The target was a restriction endonuclease type IV Mrr domain-containing protein from Campylobacter, possibly a single domain of it.

Target sequence: MQEIKQENQVKTNQEKRVFGLAKSRKDNKESNYQKGRKYELYIKNFFENKEYKVYPKGYIEKRKDGGIDLIAYKNNEMALIQCKNWTNPPKQKELKVFVINCDLYINQNKDKIKDKTIRKLFITSNSKQDYGVKCFLEEYNKQNDIKIEYIIINTED

Starting minibinder sequence: QSFSEEDDKEAFALFKKFWFEYQQGNYKEASKVLEKTYKLLMKVANSEKERRQVKFKKRMMKNL

This is the structural model for those sequences.
Amino acid sequence: MQEIKQENQVKTNQEKRVFGLAKSRKDNKESNYQKGRKYELYIKNFFENKEYKVYPKGYIEKRKDGGIDLIAYKNNEMALIQCKNWTNPPKQKELKVFVINCDLYINQNKDKIKDKTIRKLFITSNSKQDYGVKCFLEEYNKQNDIKIEYIIINTED
Amino acid sequence: QSFSEEDDKEAFALFKKFWFEYQQGNYKEASKVLEKTYKLLMKVANSEKERRQVKFKKRMMKNL
């Protein structure tokens, strides 16, 4: 095997040194970013197969303005989506931050959402749900018009 | 919500500052900003339902 690390140009900033054939040779560990990115793409495809149009917000905007990974549109529905592909079940803190970021988005984009039915979708590949998260979801959804939907979607490996 | 343009700008700035502090790991500061945010949202709430929702969120989000 060989890795072509093309020589580097002085145009330094986003230069990658692969010229035609580099591949990672020691990938016992896919980075957390790569795992998260693959899951986001899987979820994007999942929704597109259900005829949603999906904006990959986290990827396009480089996470500068919140923890919303995808926005999916179908009819008058607008789903704000965060995806977690974690070994352990997500905790309450992640759900709390998710809904804060959703509320930020809603407040910032009142004109875009004016005639939309908003959904808040927290999607995870882990089939266990933390008990504290279950309690948080029940209490939040009892008190708020726009519910959090906690959805488990396993990947097909 | 239905209120002064200045209140809307202030709420937006507070949410944005919350996210900035949270990403930096400044959780105590992020929580302080969030308290200010919900205090402002309570000020501008115009129904009993909105007030209850803001109050719930303030309690629920305390001490992230």
């Amino acid at each position: 095997m060989q890795e072509i690390k093309q020589e580097n140009q002085v145009k330094t900033n986003q230069e990658k040194r692969v010229f035609g054939l580099a591949k990672s040779r020691k990938d016992n560990k896919e980075s957390n970013y790569q795992k998260g990115r693959k899951y986001e793409l899987y979820i994007k495809n999942f929704f597109e197969n259900k005829e949603y149009k999906v904006y990959p917000k986290g990827y396009i905007e480089k996470r500068k303005d919140g923890g919303i990974d995808l926005i999916a549109y179908k009819n008058n529905e607008m789903a704000l989506i965060q995806c977690k592909n974690w070994t352990n079940p997500p905790k309450q803190k992640e759900l709390k931050v998710f809904v804060i970021n959703c509320d930020l988005y809603i407040n910032q984009n009142k004109d875009k959402i004016k005639d939309k039915t908003i959904r808040k979708l927290f999607i995870t590949s882990n089939s266990k749900q933390d008990y504290g998260v279950k309690c948080f979801l029940e209490e939040y959804n009892k008190q708020n018009d726009i519910k959090i939907e906690y959805i488990i979607i396993n990947t097909e490996d | 919500q239905s209120f002064s343009e200045e209140d809307d700008k202030e709420a937006f700035a507070l949410f944005k500052k919350f996210w900035f502090e949270y990403q930096q790991g400044n959780y105590k500061e992020a929580s302080k900003v969030l308290e200010k945010t919900y205090k402002l949202l309570m000020k501008v709430a115009n129904s009993e339902k909105e007030r209850r929702q803001v109050k719930f969120k303030k309690r629920m989000m305390k001490n992230l």

All structures and outcomes described here were predicted by computation, and none was tested in the laboratory.

The first mutant carried Y38F/F56T. Binder Tyr38, in helix 2, only grazed target Ile100, whereas Phe56, in helix 3, lay against target Glu139, Tyr140 and Gln143. Against the target, the pair was predicted to be a large regression from the starting design, which remained the current lead. No reliable binding pose emerged. The likelier cause was that threonine is too small to cover the surface under the Phe56 ring, although neither mutation was tried alone.

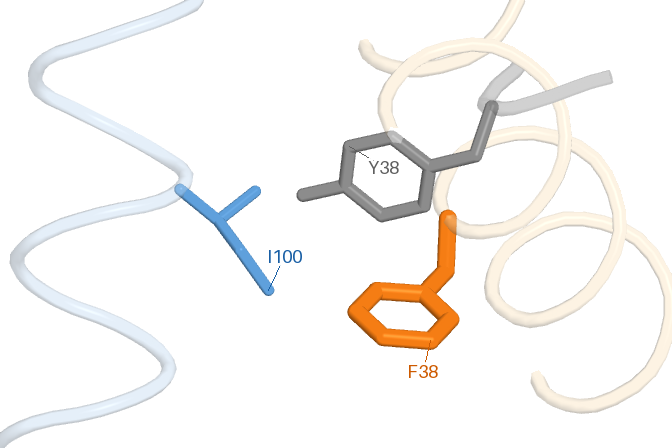
Y38F is overlaid on the earlier pose near target Ile100, with the old side chain gray, the new one orange and target residues blue. Only one of the repeated predictions is pictured each time, with dashes for its possible hydrogen bonds; the text goes by what most predictions agree on, which may be fewer bonds.

In F18M/Q53L/M60R, binder Phe18 of helix 1 had rested on target Ile100, and Gln53 of helix 3 had brushed target Gln143, Asn144 and Asp145. Binder Met60 had packed against target Phe136 and Tyr140, with a backbone hydrogen bond to Lys96. According to the model, these mutations likely diminished binding greatly. The mutant could not be placed with confidence, perhaps because a charged arginine suited the aromatic patch poorly.

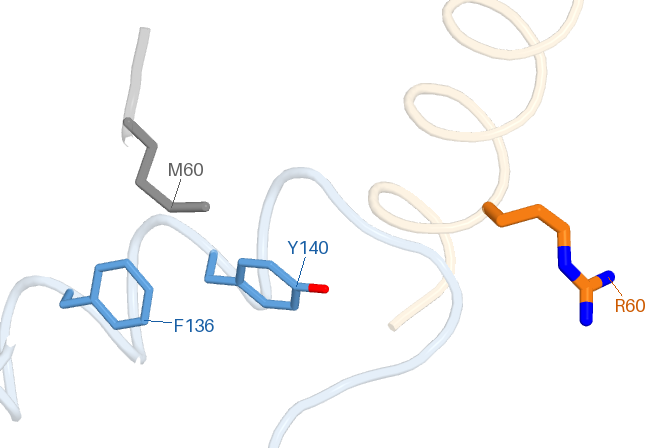
M60R is overlaid on the earlier pose beside target Phe136 and Tyr140.

F15N/Q53R altered the lightly engaged Gln53 again, along with binder Phe15, which lay in helix 1 against target Asp103 and Leu104. The combination was predicted to be a setback and was dropped. Its pose was uncertain, but a small, polar asparagine would plausibly leave target Leu104 without part of its hydrophobic cover.

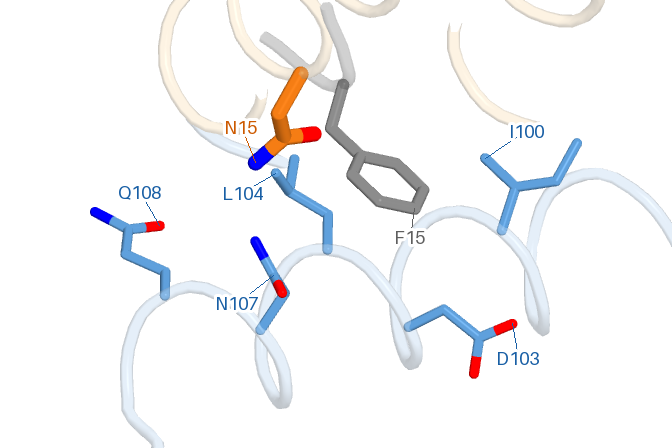
F15N is overlaid on the earlier pose among target Ile100, Asp103, Leu104, Asn107 and Gln108.

E5P/L64I changed both ends of the binder. Glu5, early in helix 1, had no lasting target contact, and the terminal Leu64 leaned on target Lys96. The computed result was an improvement, and this mutant became the current lead. Pro5 stayed off the interface, while Ile64 reached target Val97 as well as Lys96. Elsewhere, binder Trp19 gained a hydrogen bond to the backbone of target Arg63, and binder Lys57 met target Tyr140, though it also neared the like charge of target Lys120. Either altered terminal packing or a proline favoring the start of the helix could have helped.

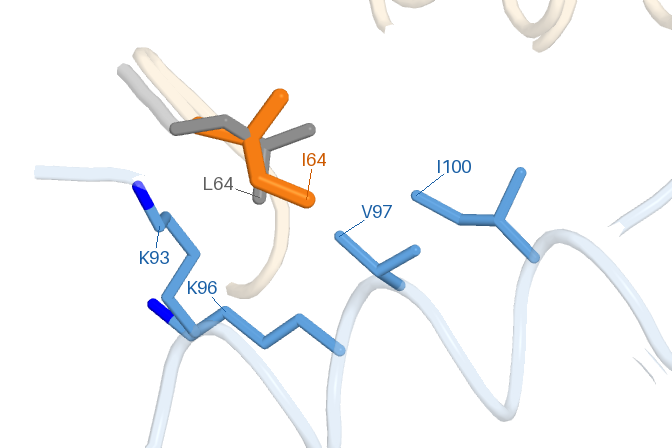
L64I is shown with target Lys93, Lys96, Val97 and Ile100.

Y22E/K49Y replaced binder Tyr22, which sat in helix 1 against target Val97, and Lys49, which formed a salt bridge from helix 3 to target Asp145. The model indicated that binding was likely much diminished, and it found no dependable pose. Glutamate is a poor partner for valine and tyrosine carries no positive charge, so both contacts may have suffered.

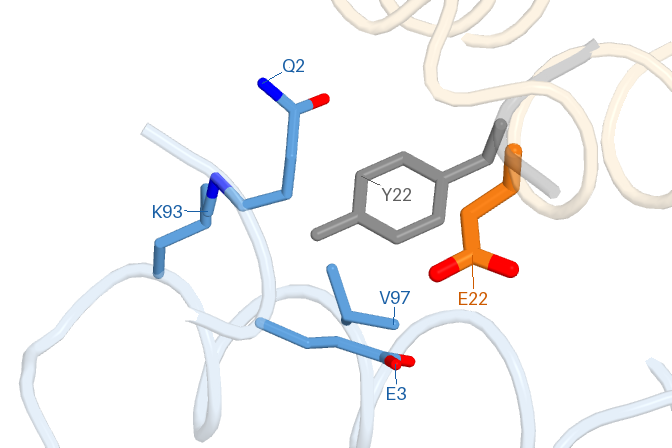
Y22E is overlaid on the earlier pose near target Lys93 and Val97.

The next mutant was Q53R/K57Y/I64L. In the current lead, Gln53 hydrogen-bonded to target Asp145, and Ile64 touched target Lys96 and Val97. Binder Lys57, in helix 3, paired with target Asp103 and contacted Tyr140, but lay near target Lys120. The set was a likely improvement in the model and was carried forward.

Arg53 formed a salt bridge with target Asp145 and a hydrogen bond to the backbone of Gln143. Tyr57 hydrogen-bonded to target Asp103 and Tyr140 while resting against the latter, and the restored Leu64 met target Lys96 and Ile100. The pose also shifted: binder Phe12 reached target Asn107, binder Trp19 exchanged target Arg63 and Gly66 for Ile100 and Leu104, and binder Phe18 left Ile100. Tyrosine may have satisfied Asp103 without being repelled by Lys120, though its share of the gain was not isolated. The acceptance of Arg53 here also suggested that F15N had been the liability in F15N/Q53R.

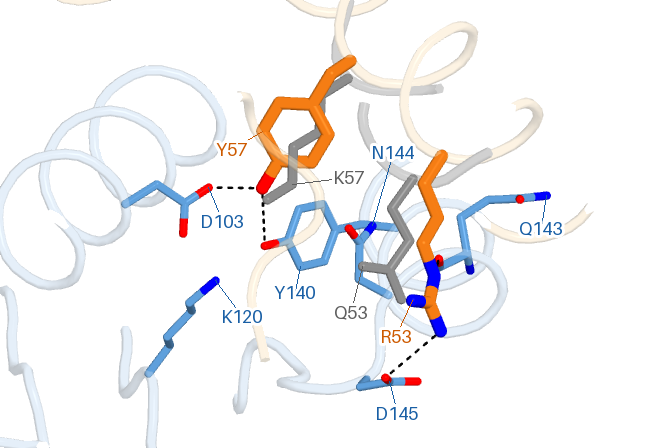
K57Y and Q53R are shown with target Asp103, Lys120, Tyr140, Gln143, Asn144 and Asp145.

Y57G/R59D/M61R fell entirely within helix 3, where binder Tyr57 engaged target Asp103 and Tyr140, Arg59 paired with target Glu139, and Met61 skimmed target Ile100. The prediction was a steep regression from the current lead, with no trustworthy pose. Glycine removed the ring and may have loosened the helix, aspartate would face another acid, and arginine would bring charge toward a hydrophobic surface. Any of these could have contributed.

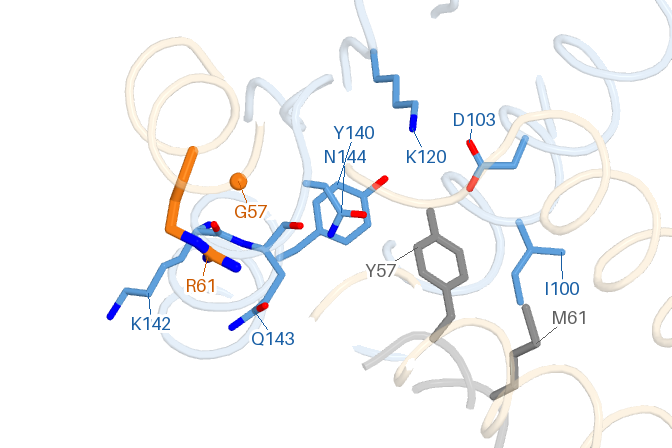
Y57G and M61R are overlaid on the earlier pose near target residues including Ile100, Asp103 and Tyr140.

In D8E/V54I/R59K, neither binder Asp8 in helix 1 nor Val54 in helix 3 had a steady target contact at this stage, while Arg59 held its salt bridge to target Glu139. From what the model said, the mutations likely enhanced binding, and the mutant became the current lead. Glu8 just reached target Lys110, Ile54 and Lys59 made no persistent contact, and binder Phe15 gained packing against target Asp103. The longer acid may have helped, but the contacts explained little beyond showing that the bridge to Glu139 was dispensable here.

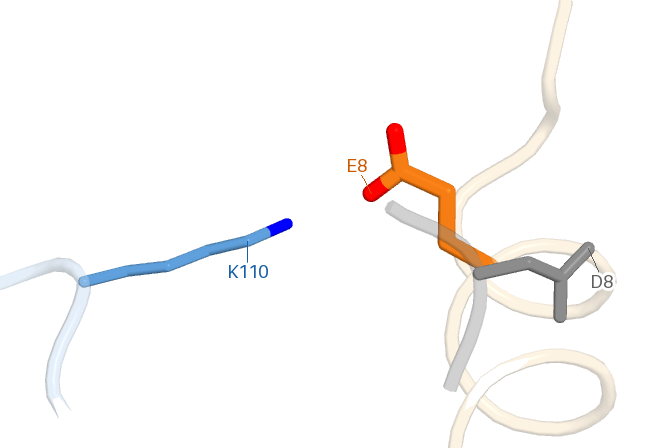
D8E is shown with target Lys110.

Q24K/K58Y exchanged binder Gln24 in helix 1 and Lys58 in helix 3, neither of which consistently touched the target. It was predicted to be an improvement and took over as the current lead. The new side chains also stayed off the target, but contacts appeared elsewhere: binder Lys16 settled against target Leu104, binder Tyr22 hydrogen-bonded to target Lys93, and binder Arg53 did so to target Asn144. The benefit was presumably indirect, perhaps a small adjustment in how the helices sat.

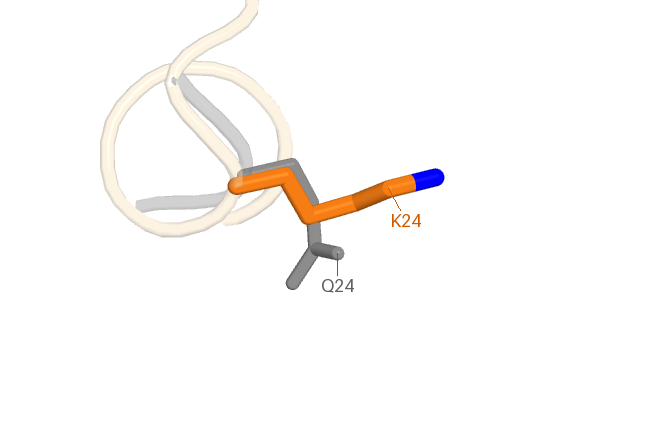
Q24K is shown with no target residue close enough to draw.

Q23K/K55R involved binder Gln23, which glanced off target Asp65 from helix 1, and Lys55, which had no regular contact from helix 3. In predicted binding, this amounted to essentially no change, and the current lead was kept. Lys23 packed against target Asp65 and formed a salt bridge with it, while Arg55 remained free. An exposed ion pair may barely repay the cost of displacing water and ordering flexible side chains.

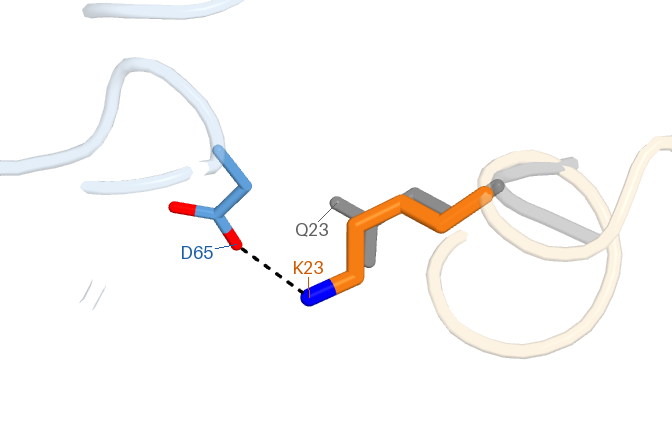
Q23K is shown with target Asp65.

S2N/S4T changed two serines in the binder's N-terminal loop, both without stable target contacts. By the model's account, it likely had no appreciable effect on binding, and it was not retained. Asn2 and Thr4 were equally uninvolved, as might be expected of mild polar substitutions away from the interface.

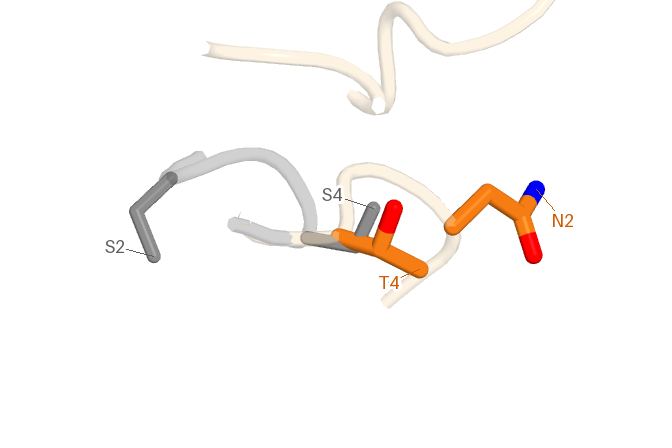
S2N and S4T are shown with the old binder overlaid on the new pose and no target residue in drawing range.

F20E/N46T replaced binder Phe20 in helix 1 and Asn46 in the loop before helix 3, neither a steady partner of the target. The pair was computed to be about neutral, so the current lead stood. Glu20 and Thr46 formed no lasting contacts either. Even exchanging a ring for an acid seemed tolerable where the ring did no work at the interface.

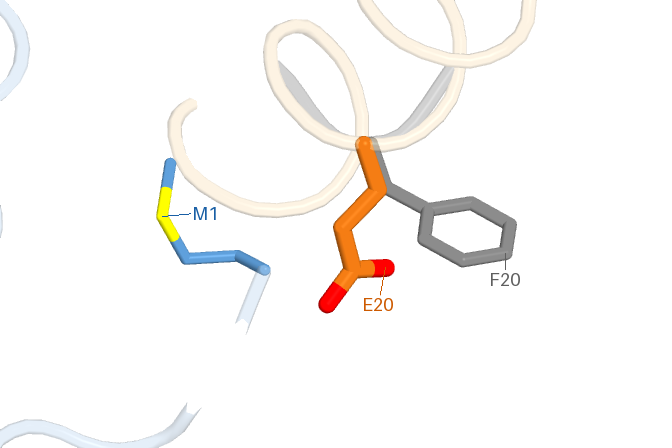
F20E is shown with target Met1.

In F12L/R53E/N63P, binder Phe12 of helix 1 had covered target Leu104, Asn107 and Gln108. In helix 3, Arg53 had hydrogen-bonded to target Asn144, and Asn63 had made a backbone hydrogen bond with target Lys96. The modelled outcome was a large regression from the current lead, and no convincing pose was found. Leucine offered less surface, glutamate may have been repelled by target Asp145, and proline could have distorted the end of the helix. Their effects could not be separated.

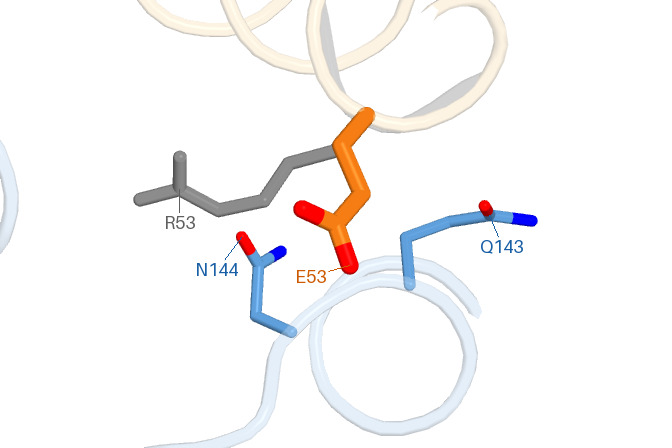
R53E is overlaid on the earlier pose beside target Gln143 and Asn144.

E8A/F12M/K49H altered Phe12 and its packing again, together with two charged binder residues: Glu8, by now in a salt bridge with target Lys110, and Lys49, paired with target Asp145. The model suggested that binding was likely diminished. Ala8 lost touch with the target, Met12 kept only target Asn107, and His49 merely brushed target Gln143. Lost charge pairing and reduced cover of target Leu104 were both plausible causes.

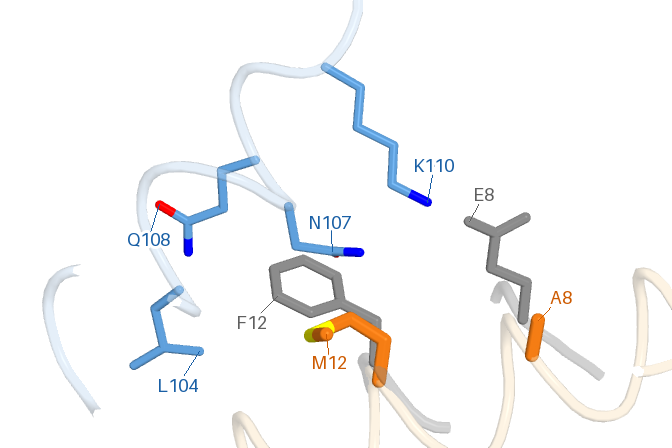
F12M and E8A are shown with target Leu104, Asn107, Gln108 and Lys110.

F12W/K16I/R53Y replaced binder Phe12 and Lys16, helix 1 neighbors that shared target Leu104, and Arg53, the partner of target Asn144. It was a likely setback in the prediction. Trp12 lay against target Asp103, Leu104 and Asn107 and hydrogen-bonded to Asn107. However, Ile16 only grazed target Leu104 and Gln108, as Tyr53 did target Gln143 and Asn144. Binder Phe15 also lost its packing with target Asp103, and binder Tyr57 its packing with target Tyr140. The larger ring may have displaced its neighbors, or the looser contacts at positions 16 and 53 may have outweighed it.

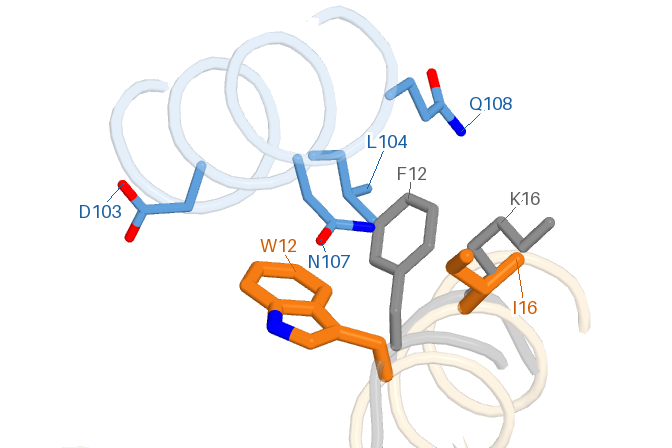
F12W and K16I are shown with target Asp103, Leu104, Asn107 and Gln108.

F12E/K49E/L64M changed binder Phe12 on the patch around target Leu104, Lys49 opposite target Asp145, and Leu64 against target Lys96 and Ile100. Relative to the current lead, the prediction was a severe regression. Glu12 found a salt bridge with target Lys110 and Met64 added target Val97, but Glu49 sat near the like charge of Asp145. Binder Lys16 left target Leu104, and the hydrogen bonds from binder Arg53 to target Asn144 and binder Tyr57 to target Tyr140 disappeared. The new contacts probably could not offset the repulsion and the missing ring.

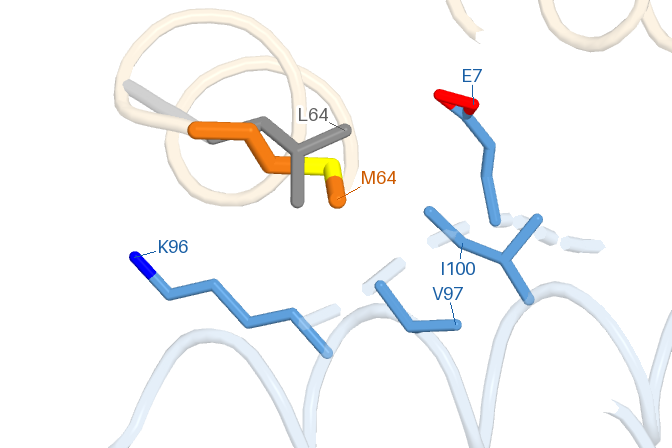
L64M is shown with target Glu7, Lys96, Val97 and Ile100.

The best design overall was therefore the one obtained with Q24K/K58Y, which differed from the start by E5P/D8E/Q24K/Q53R/V54I/K57Y/K58Y/R59K. It was predicted to be far better than the starting design, with a confidently modelled interface.

Final sequence: QSFSPEDEKEAFALFKKFWFEYQKGNYKEASKVLEKTYKLLMKVANSEKERRRIKFYYKMMKNL

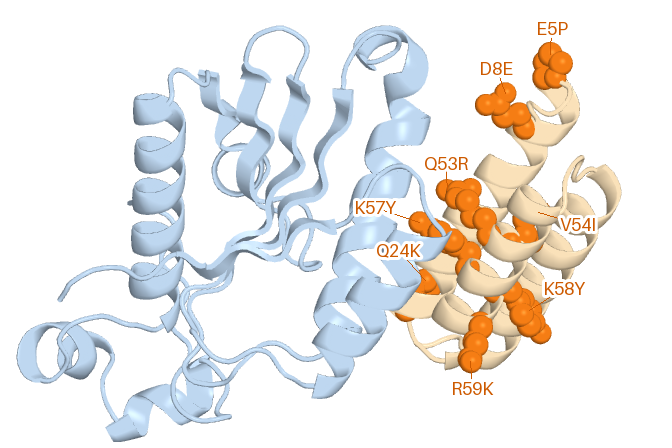
The final complex is shown with the target pale blue, the binder pale orange and the side chains that differ from the start as orange spheres.

The predictions favored a binder that covered two target helices with large hydrophobic and aromatic side chains. From binder helix 1, Phe12, Phe15 and Trp19 lay along target Val97, Ile100 and Leu104. From helix 3 and the terminus, Phe56, Met60 and Leu64 covered target Lys96, Ile100, Phe136 and Tyr140. Binder position 57 appeared to suit tyrosine, which could both pack and hydrogen-bond with target Asp103 and Tyr140. Around this core, the favored design placed an acid at position 8 opposite target Lys110, basic residues at 49 and 53 near target Asp145 and Asn144, Lys16 against target Leu104, and Tyr22 beside target Lys93.

The predictions disfavored mutants that put small or charged residues in place of the contacting rings or Met60, acids at 49 or 53, or proline at 63, and every mutant that replaced Phe12 fell behind. Because mutations always came in groups, these preferences remained inferences. An added salt bridge did not by itself ensure better predicted binding, and the designs that advanced largely preserved the hydrophobic core of the interface while adjusting the residues around it.